# Side-chain replacements in a minibinder for Rothia MacB

The surface this binder covers is a patch of helices and loops, with a little strand, on the macrolide export ATP-binding/permease protein MacB from Rothia. The binder is a 63-residue helical miniprotein. Nothing here comes from an experiment: the structures and the effects on binding are all computed predictions.

Target sequence, possibly one domain of the protein: MAFSHTAEEIITGAGIYKSFPSAGSREQLSVLKGIDLQIQRGSFTGIVGPSGSGKSTLLNCLAGLEPLTSGTVTIAGTDISSLRGNKLVAFRRDHLGFVFQSYNLIPALTAYENVLLPAQLAGLRHAHRRAREALHAVRMLDFSRSLPNRLSGGQAQRVAIARALASGAELIFADEPTGALDTKTGNLVLDILRRLVDEEHRTIVMVTHDLDAASRTDTVFVMRDGTLHETLESPHTPEILAALDRAATYETDAS

Starting binder: DDKKYLFKLLERIIKSFLKLAKNNQTKEFEKLLKIVFFIFSSNPEIFFKFMKKVKKIMKKIKK

Predicted structure:
């Protein structure tokens, strides 16, 4: 079944709140404090903010990896915050891809086998063809037989991106995808992500602390202390830095 | 075919767990376990069988 035709906003978050109970304490650890946002289908979105602002928690809540304390998250017309157990697992399997800073490749498997494995576990038709096409899309087909320890960090990340593509993901969540890479290698990965959005109509949501990486996106959400402080459209790096500075001085006690 | 190929991949991952355990590479073992947990969640039946084998490996190491 295809995604819903309400799909101009592929993600809608309403009143997203997340707290963690503290054992032996009366206090809750409030991390997300009521976030409202929309993410357009076919867009590249960046989430930035200082350490402790809640950006990775927000990504996980949007991706259905972390349950909300309250509020709703809707992906492609489905309220995923109401899904439980096997239904939530199936939704993530069928629709979502994940890219992590640490690549999370299985060292005993080749690049091809790493890309193939999730598609085979999910029982997808044409898994071998999907794996080859995904590796081609990230320019790693020639490295299909290489083990992860023979790959550079940038090559490993491109294999991890291919793994998400081969599973059929239209929507990809990326947590610090260039955080372990030098600038030149990171730019190659960002170029691949940008092309997947522009040419293959994927939707990508990326958390990053790298402002140059965030400048490559269509929309940047600037977080502060569990809130969405500001939203920037197609910003350049100086604009993002200025927004982070505004967020940092927002509640200064200097009066 | 596809199922046969898949089982060969799973067997190689099991051998990797065994090698890490024999070499006392606990951090790498735990890292691999987290990756497997994430990737295999899409097929609970295969995941259950796979984890039984991993648990046997852990027991043989006398933990």
């Amino acid at each position: 079944m295809a995604f819903s035709h309400t799909a101009e906003e592929i993600i809608t978050g309403a009143g997203i709140y997340k707290s963690f109970p503290s054992a032996g304490s009366r206090e809750q650890l409030s991390v997300l404090k009521g976030i409202d946002l929309q993410i357009q289908r076919g867009s590249f979105t960046g989430i930035v903010g200082p350490s402790g602002s809640g950006k990775s928690t927000l990504l996980n809540c949007l991706a259905g990896l972390e349950p909300l304390t309250s509020g709703t998250v809707t992906i492609a017309g489905t309220d995923i915050s109401s899904l439980r157990g096997n239904k939530l697992v199936a939704f993530r399997r069928d629709h979502l891809g994940f890219v992590f800073q640490s690549y999370n490749l299985i060292p005993a498997l080749t690049a091809y086998e790493n890309v193939l494995l999730p598609a085979q576990l999910a029982g997808l038709r044409h898994a071998h063809r999907r794996a080859r096409e995904a590796l081609h899309a990230v320019r790693m087909l020639d490295f299909s037989r290489s083990l992860p320890n023979r790959l550079s960090g940038g090559q490993a990340q491109r294999v991890a991106i291919a793994r998400a593509l081969a599973s059929g993901a239209e929507l990809i969540f990326a947590d610090e995808p260039t955080g372990a890479l030098d600038t030149k290698t990171g730019n190659l990965v960002l170029d691949i992500l940008r092309r997947l959005v522009d040419e293959e109509h994927r939707t990508i949501v990326m958390v990053t602390h790298d402002l140059d990486a965030a400048s490559r996106t269509d929309t940047v959400f600037v977080m502060r202390d569990g809130t969405l402080h500001e939203t920037l459209e197609s910003p350049h790096t100086p604009e993002i830095l200025a927004a982070l500075d505004r967020a940092a001085t927002y509640e200064t006690d200097a009066s | 075919d596809d199922k046969k190929y898949l089982f060969k991949l799973l067997e190689r991952i099991i051998k990797s767990f065994l090698k890490l355990a024999k070499n006392n590479q606990t951090k790498e073992f735990e890292k691999l376990l987290k990756i497997v947990f994430f990737i295999f969640s899409s097929n609970p039946e295969i995941f259950f069988k796979f984890m039984k084998k991993v648990k046997k490996i852990m027991k043989k190491i006398k933990k």

Each candidate is built on the best design so far, called the working design, and compared with it. Replacements are always in the binder.

## 1. p.Leu32Gly

p.Leu32Gly probably impairs binding severely. Leu32, in the binder's second helix, rests against target Ile106, while glycine makes no lasting contact with the target. Losing that hydrophobic cover is a likely cost, and glycine may also loosen the helix.

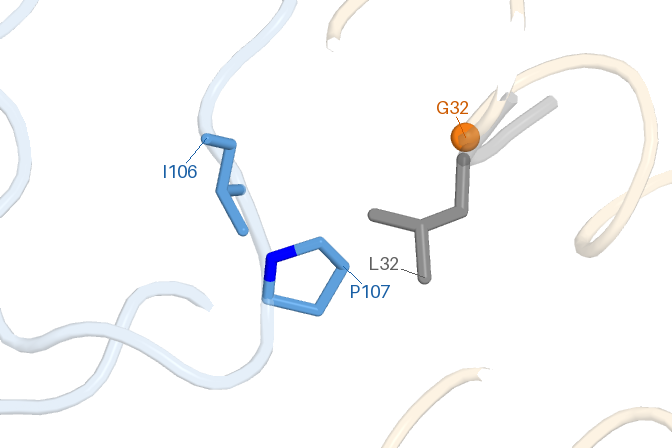
p.Leu32Gly near target Ile106 and Pro107, with the old side chain gray, the new residue orange and target residues blue. Dashes in these pictures mark polar contacts in a single prediction; a bond that most other predictions lack is treated as absent in the text.

## 2. p.Arg12Trp + p.Ser42Asn

Put simply, p.Arg12Trp + p.Ser42Asn is predicted to make this binder stick much less tightly. In the working design, first-helix Arg12 forms a salt bridge with target Glu113 and a hydrogen bond to the backbone of target Ala108, while second-helix Ser42 touches target Arg93. The candidate cannot be placed reliably on the target. Tryptophan has no charge to offer the glutamate, a plausible problem, though either replacement could contribute.

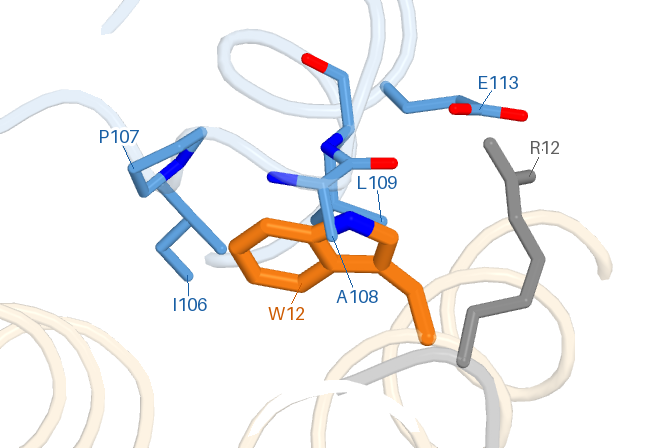
p.Arg12Trp, laid onto the earlier design's pose, near target Ala108, Leu109 and Glu113.

## 3. p.Ile39Thr + p.Phe40Tyr

Summary for p.Ile39Thr + p.Phe40Tyr: a large predicted setback. In the second helix, Ile39 spans target Ile106 and Leu117, but the smaller threonine reaches only Leu117. Tyr40 keeps the phenylalanine's contacts with target Leu117 and Leu121, and binder Leu9 picks up target Leu109. Both replacements bring a hydroxyl to a greasy surface, which may be costly, but this pair cannot apportion the loss.

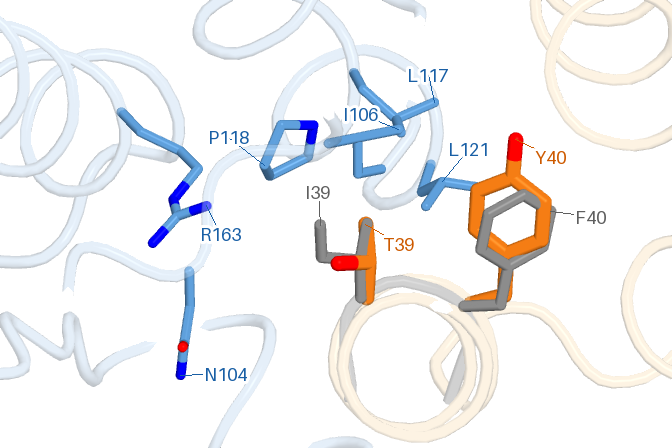
p.Ile39Thr + p.Phe40Tyr near target Ile106, Leu117, Pro118 and Leu121.

## 4. p.Phe40Tyr

The predicted affinity of the p.Phe40Tyr variant, set against the working design, comes out far behind. This replacement is therefore enough for a large loss, even with Ile39 intact. Both rings lie against target Leu117 and Leu121, so the contacts alone do not explain it. My inference is that the hydroxyl crowds the site or gives up water without finding a hydrogen-bond partner.

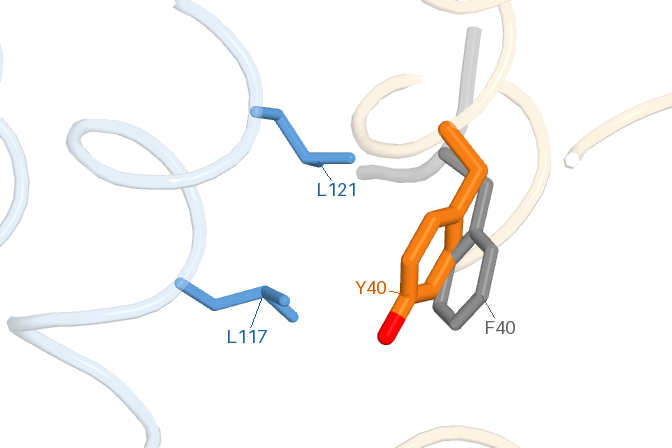
p.Phe40Tyr beside target Leu117 and Leu121.

## 5. p.Leu9Lys + p.Leu32Phe

With p.Leu9Lys + p.Leu32Phe installed, the binder is expected to be far inferior. First-helix Leu9 normally sits against target Glu113 and Leu117, and Leu32 against target Ile106. No trustworthy binding arrangement emerges for the candidate. Lysine might seem suited to the glutamate, but it also brings charge next to a leucine, and phenylalanine may be too bulky at 32. Either could be responsible.

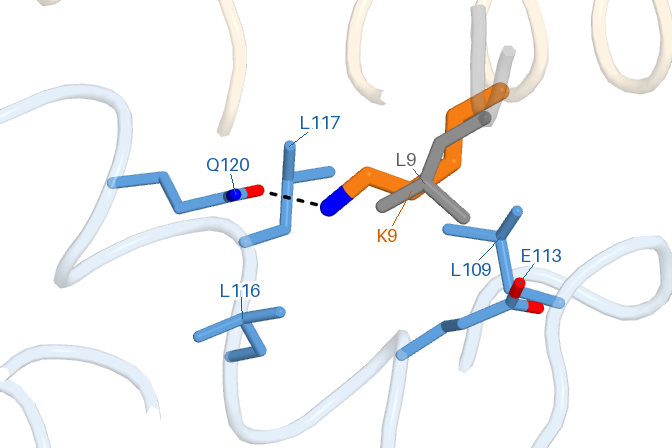
p.Leu9Lys near target Leu109, Glu113, Leu116 and Leu117.

## 6. p.Leu9Gln + p.Phe38Leu

p.Leu9Gln + p.Phe38Leu probably impairs binding. Gln9 keeps target Glu113 but trades Leu117 for Leu109. In the second helix, Phe38 meets target Phe98 and Phe100, whereas leucine retains only Phe100. The hydrogen bonds from binder Asp2's backbone to target Gln120, and from binder Arg12 to target Ala108's backbone, also disappear. Poorer hydrophobic packing at either replaced position could explain the decline.

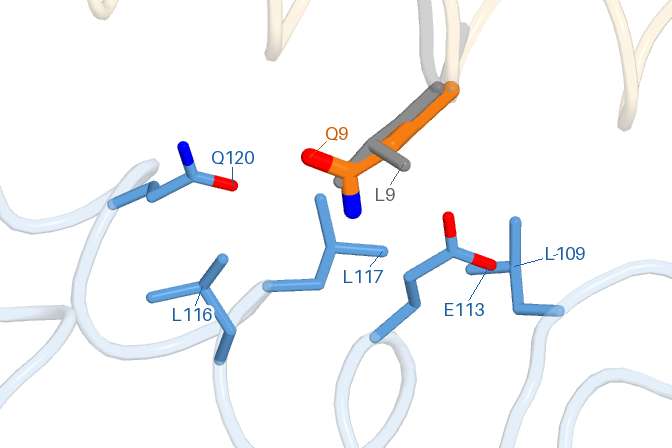
p.Leu9Gln near target Leu109, Glu113 and Leu117.

## 7. p.Asp2Glu + p.Phe40Pro

Put simply, p.Asp2Glu + p.Phe40Pro should, by prediction, leave the binder holding on far less tightly. At the start of the first helix, Asp2 bonds to target Gln120 through its backbone; Glu2 hydrogen-bonds to both Gln120 and His128. Pro40 leaves target Leu117 and Leu121 and touches Arg93 instead.

The neighbors rearrange too. Binder Ser41 and Ser42 gain hydrogen bonds to the target backbone at Leu121 and Ala122, while binder Asn43 loses its bond to Leu121. Binder Ile39 parts from target Ile106, and Ser42 from target Arg93. I suspect that proline distorts the helix as well as removing the ring, though it is not tested alone.

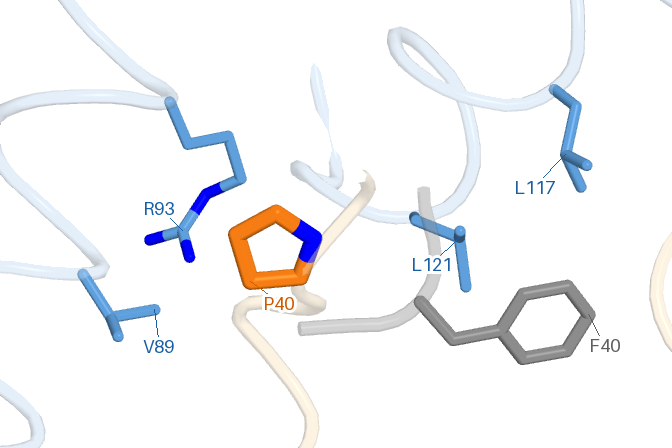
p.Phe40Pro near target Arg93, Leu117 and Leu121.

## 8. p.Ser16Phe

Summary for p.Ser16Phe: a predicted improvement. Ser16, in the first helix, only grazes target Ala108. Phenylalanine settles against both Pro107 and Ala108 in that target loop. A flat ring suits the nonpolar face of a proline, so the gain plausibly comes from covering surface that serine leaves open. This candidate becomes the working design, and Phe16 is carried forward.

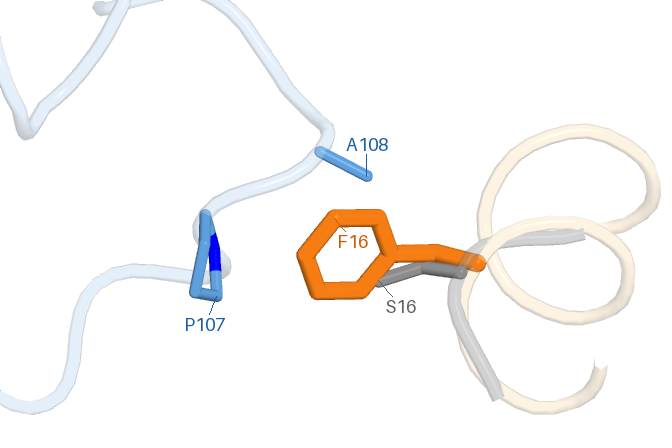
p.Ser16Phe beside target Pro107 and Ala108.

## 9. p.Tyr5Glu + p.Ser42Gly

For p.Tyr5Glu + p.Ser42Gly, computed affinity comes out well behind that of the working design. First-helix Tyr5 lies against target Leu116 and His128, and glutamate keeps only a hydrogen bond to His128. Gly42 exchanges serine's packing against target Arg93 for a backbone hydrogen bond to it. These polar links apparently do not repay the lost packing, although the two replacements cannot be separated.

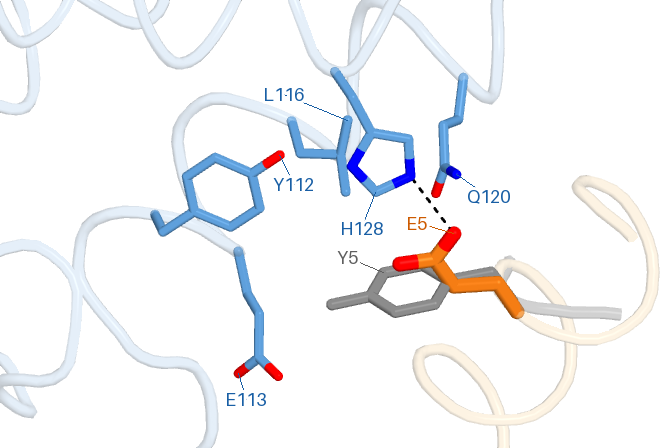
p.Tyr5Glu near target Glu113, Leu116 and His128.

## 10. p.Ser41Asn + p.Ile46Val

With p.Ser41Asn + p.Ile46Val installed, the model predicts an inferior binder. Second-helix Ser41 only brushes target Val89, and asparagine makes fuller contact. In the third helix, Val46 still touches target Leu121, as isoleucine does. No contact is lost, so the cause is unclear; an amide against a nonpolar residue and thinner cover over Leu121 are both possibilities.

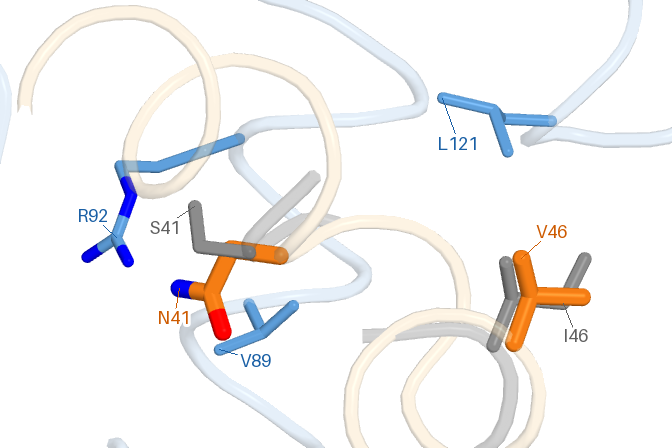
p.Ser41Asn + p.Ile46Val near target Val89, Arg92 and Leu121.

## 11. p.Asp2Asn + p.Ile35Arg

p.Asp2Asn + p.Ile35Arg probably weakens binding a great deal. In the current working design Asp2 only skims target Gln120 and His128, and asparagine skims just Gln120. Second-helix Ile35 fits against target Asn104 and Ile106. Arginine keeps Asn104 and hydrogen-bonds to the backbone of target Leu105, but gives up Ile106. That lost hydrophobic contact looks the likelier cause, without being isolated.

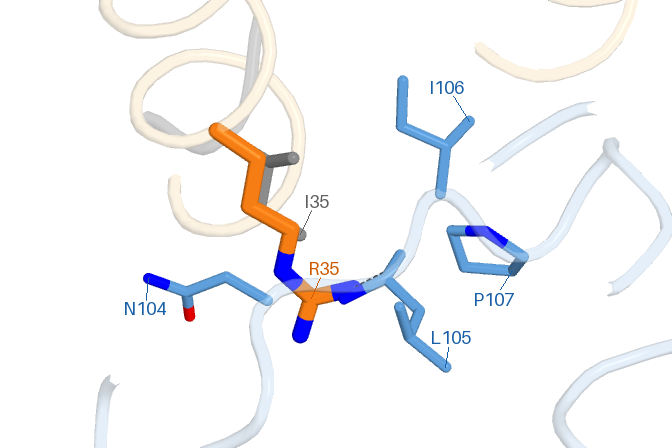
p.Ile35Arg near target Asn104, Leu105 and Ile106.

## 12. p.Ile35Leu

Put simply, p.Ile35Leu is expected to make this binder stick less tightly. Leucine keeps target Asn104 and Ile106 and even adds Leu105, so the contacts do not account for the drop. The two side chains differ in where they branch, and isoleucine's shape may simply fit this target loop better.

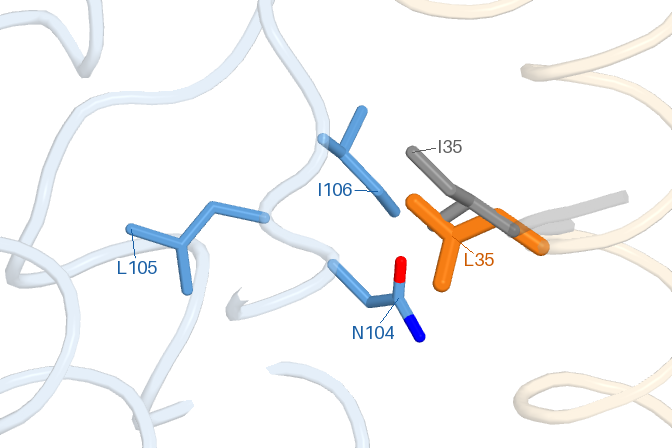
p.Ile35Leu beside target Asn104, Leu105 and Ile106.

## 13. p.Leu6Gly + p.Arg12Glu

Summary for p.Leu6Gly + p.Arg12Glu: a major setback in predicted binding. First-helix Leu6 normally covers target Gln120 and Leu121, while Arg12 pairs with target Glu113 and bonds to the Ala108 backbone. The candidate's position on the target is too uncertain to read new contacts. Glycine removes a hydrophobic side chain and glutamate would face a like charge, so either could be damaging.

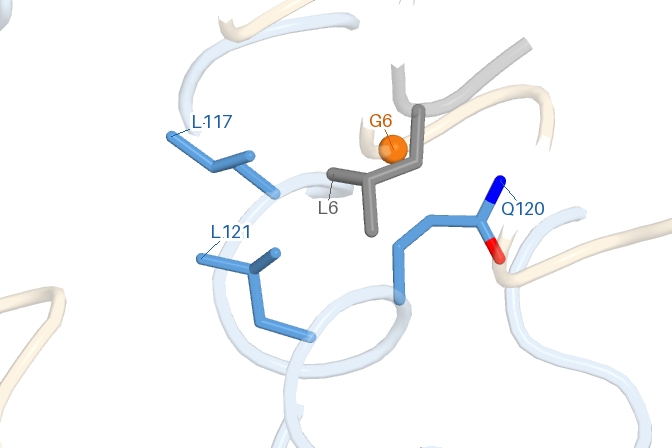
p.Leu6Gly near target Leu117, Gln120 and Leu121.

## 14. p.Leu6Ile

The modelled affinity of the p.Leu6Ile variant comes out behind the working design's. Isoleucine still meets target Gln120 and Leu121. Binder Asp2 even gains a hydrogen bond to target Gln120, and binder Tyr5 gains contact with it. Nothing in those contacts explains the loss, but branching close to the backbone may suit this helical position less well.

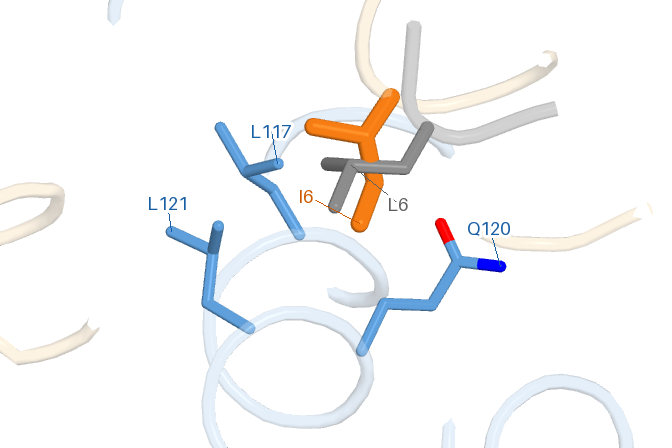
p.Leu6Ile beside target Leu117, Gln120 and Leu121.

## 15. p.Arg12Lys

With p.Arg12Lys installed, the binder is predicted to be roughly equivalent. Lysine keeps the salt bridge to target Glu113 and lies along Leu109 and Glu113, but lacks arginine's hydrogen bond to the Ala108 backbone. Binder Leu9 also gains contact with target Leu117. Together with the tryptophan and glutamate candidates, this suggests that positive charge matters more here than that hydrogen bond. The working design keeps Arg12.

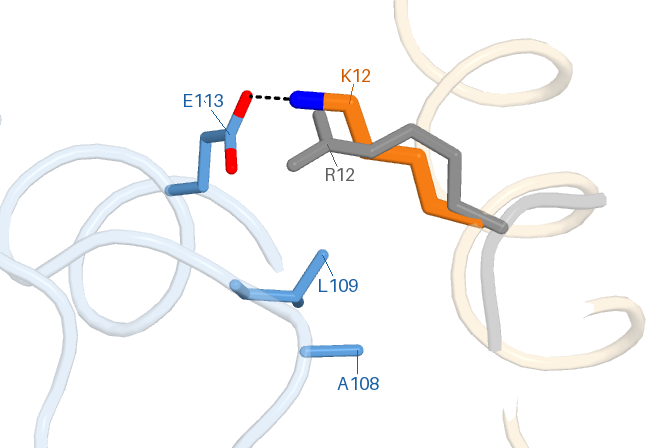
p.Arg12Lys near target Ala108, Leu109 and Glu113.

## 16. p.Ser42Gln

p.Ser42Gln probably impairs binding. Serine and glutamine both touch target Arg93, so the contacts offer no clear reason. Glutamine may be too long for this spot at the end of the second helix. Asparagine and glycine also appear here in weaker-scoring candidates, but each comes with another replacement, so the case for serine rests mainly on this comparison.

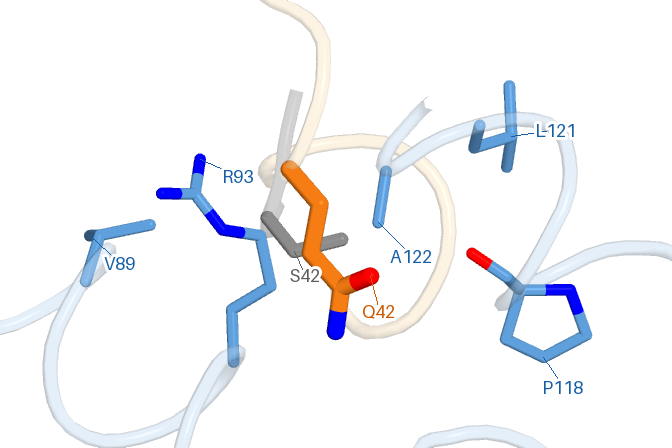
p.Ser42Gln near target Arg93, Leu121 and Ala122.

## 17. p.Lys8Tyr + p.Leu9Met

Put simply, p.Lys8Tyr + p.Leu9Met is predicted to make this binder stick more tightly. First-helix position 8 has no persistent target contact as either lysine or tyrosine. Leu9 in the working design holds only target Glu113, whereas methionine reaches Leu109, Glu113, Leu116 and Leu117. Binder Tyr5 also gains packing and a hydrogen bond with target Glu113.

Methionine is flexible and, unlike the lysine and glutamine tried here, nonpolar, which plausibly lets it nestle among the leucines. Tyr8 could still help indirectly, so the credit belongs to the pair. Both replacements enter the working design.

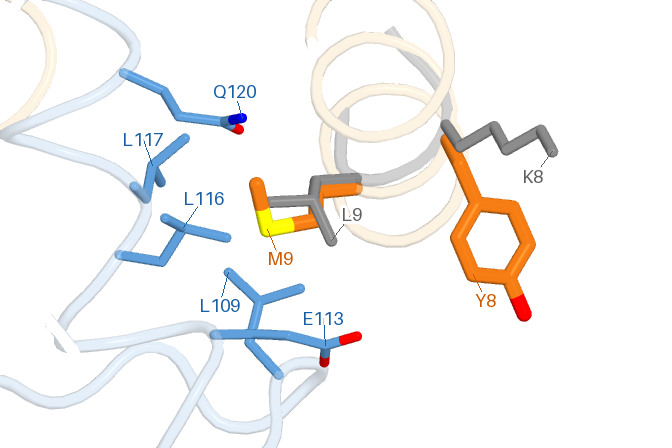
p.Lys8Tyr + p.Leu9Met near target Leu109, Glu113, Leu116 and Leu117.

## 18. p.Asn43Tyr

Summary for p.Asn43Tyr: a predicted setback. Asn43, in the loop after the second helix, touches target Leu121 and hydrogen-bonds to its backbone. Tyrosine spreads across target Arg93, Leu121 and Ala122 but loses that bond. Binder Ile35 gains target Leu105, while binder Leu32, Phe38 and Ile39 lose target Ile106, Leu65 and Leu117, respectively. The bulky ring seems to shift the second helix out of its seat. Asn43 stays.

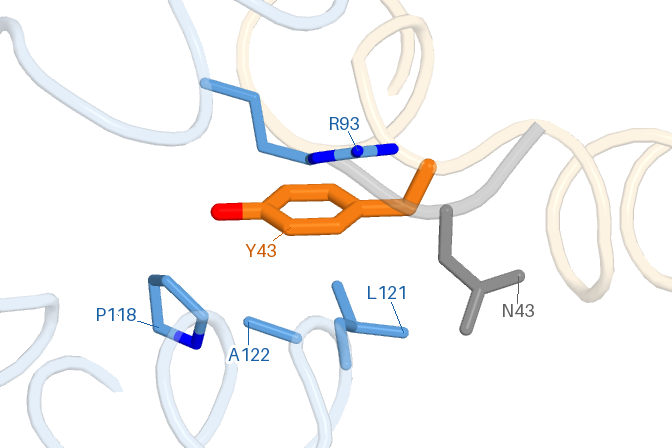
p.Asn43Tyr near target Arg93, Leu121 and Ala122.

## The resulting design

The best design overall is candidate 17, which carries p.Lys8Tyr + p.Leu9Met + p.Ser16Phe. It is predicted to bind better than the starting binder, and its interface is modelled with confidence.

Final sequence: DDKKYLFYMLERIIKFFLKLAKNNQTKEFEKLLKIVFFIFSSNPEIFFKFMKKVKKIMKKIKK

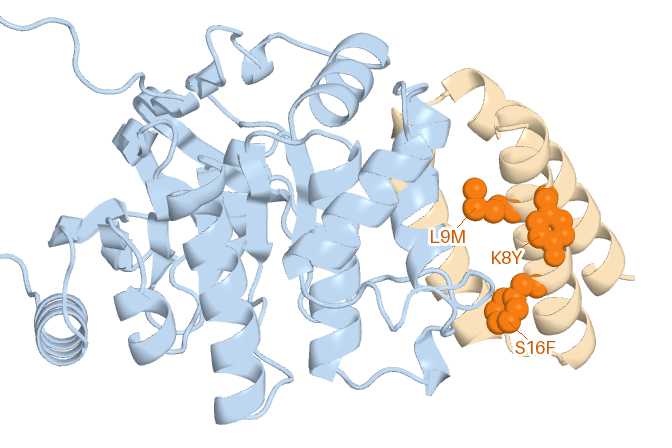
The whole final complex, with the target pale blue, the binder pale orange and the side chains that differ from the start as orange spheres.

## What this target wants from a binder

The predictions favor well-fitted nonpolar side chains over the target's hydrophobic stretch from Ile106 to Leu121. On the binder's second helix, that means Leu32 and Ile35 against target Ile106, and Phe40 against target Leu117 and Leu121. On the first helix, they favor Leu6 by target Gln120, an aromatic ring at 16 over target Pro107 and Ala108, and Met9, tested together with Tyr8, among the target's leucines.

Binder Tyr5, Phe38, Ile39 and Ile46 also look worth keeping, though they are only replaced in pairs. Ile13, against target Ile106 and Leu109, is untested.

Among polar positions, the predictions favor arginine or lysine at 12 opposite target Glu113, serine at 42 beside target Arg93, and asparagine at 43 for the backbone of target Leu121.

They argue against glycine or proline at packed helical positions, hydroxyls or charges on the hydrophobic patch, and larger side chains at 42 and 43. Even swaps between leucine and isoleucine at 6 and 35 lower predicted binding, so added contacts are no guarantee of a better fit.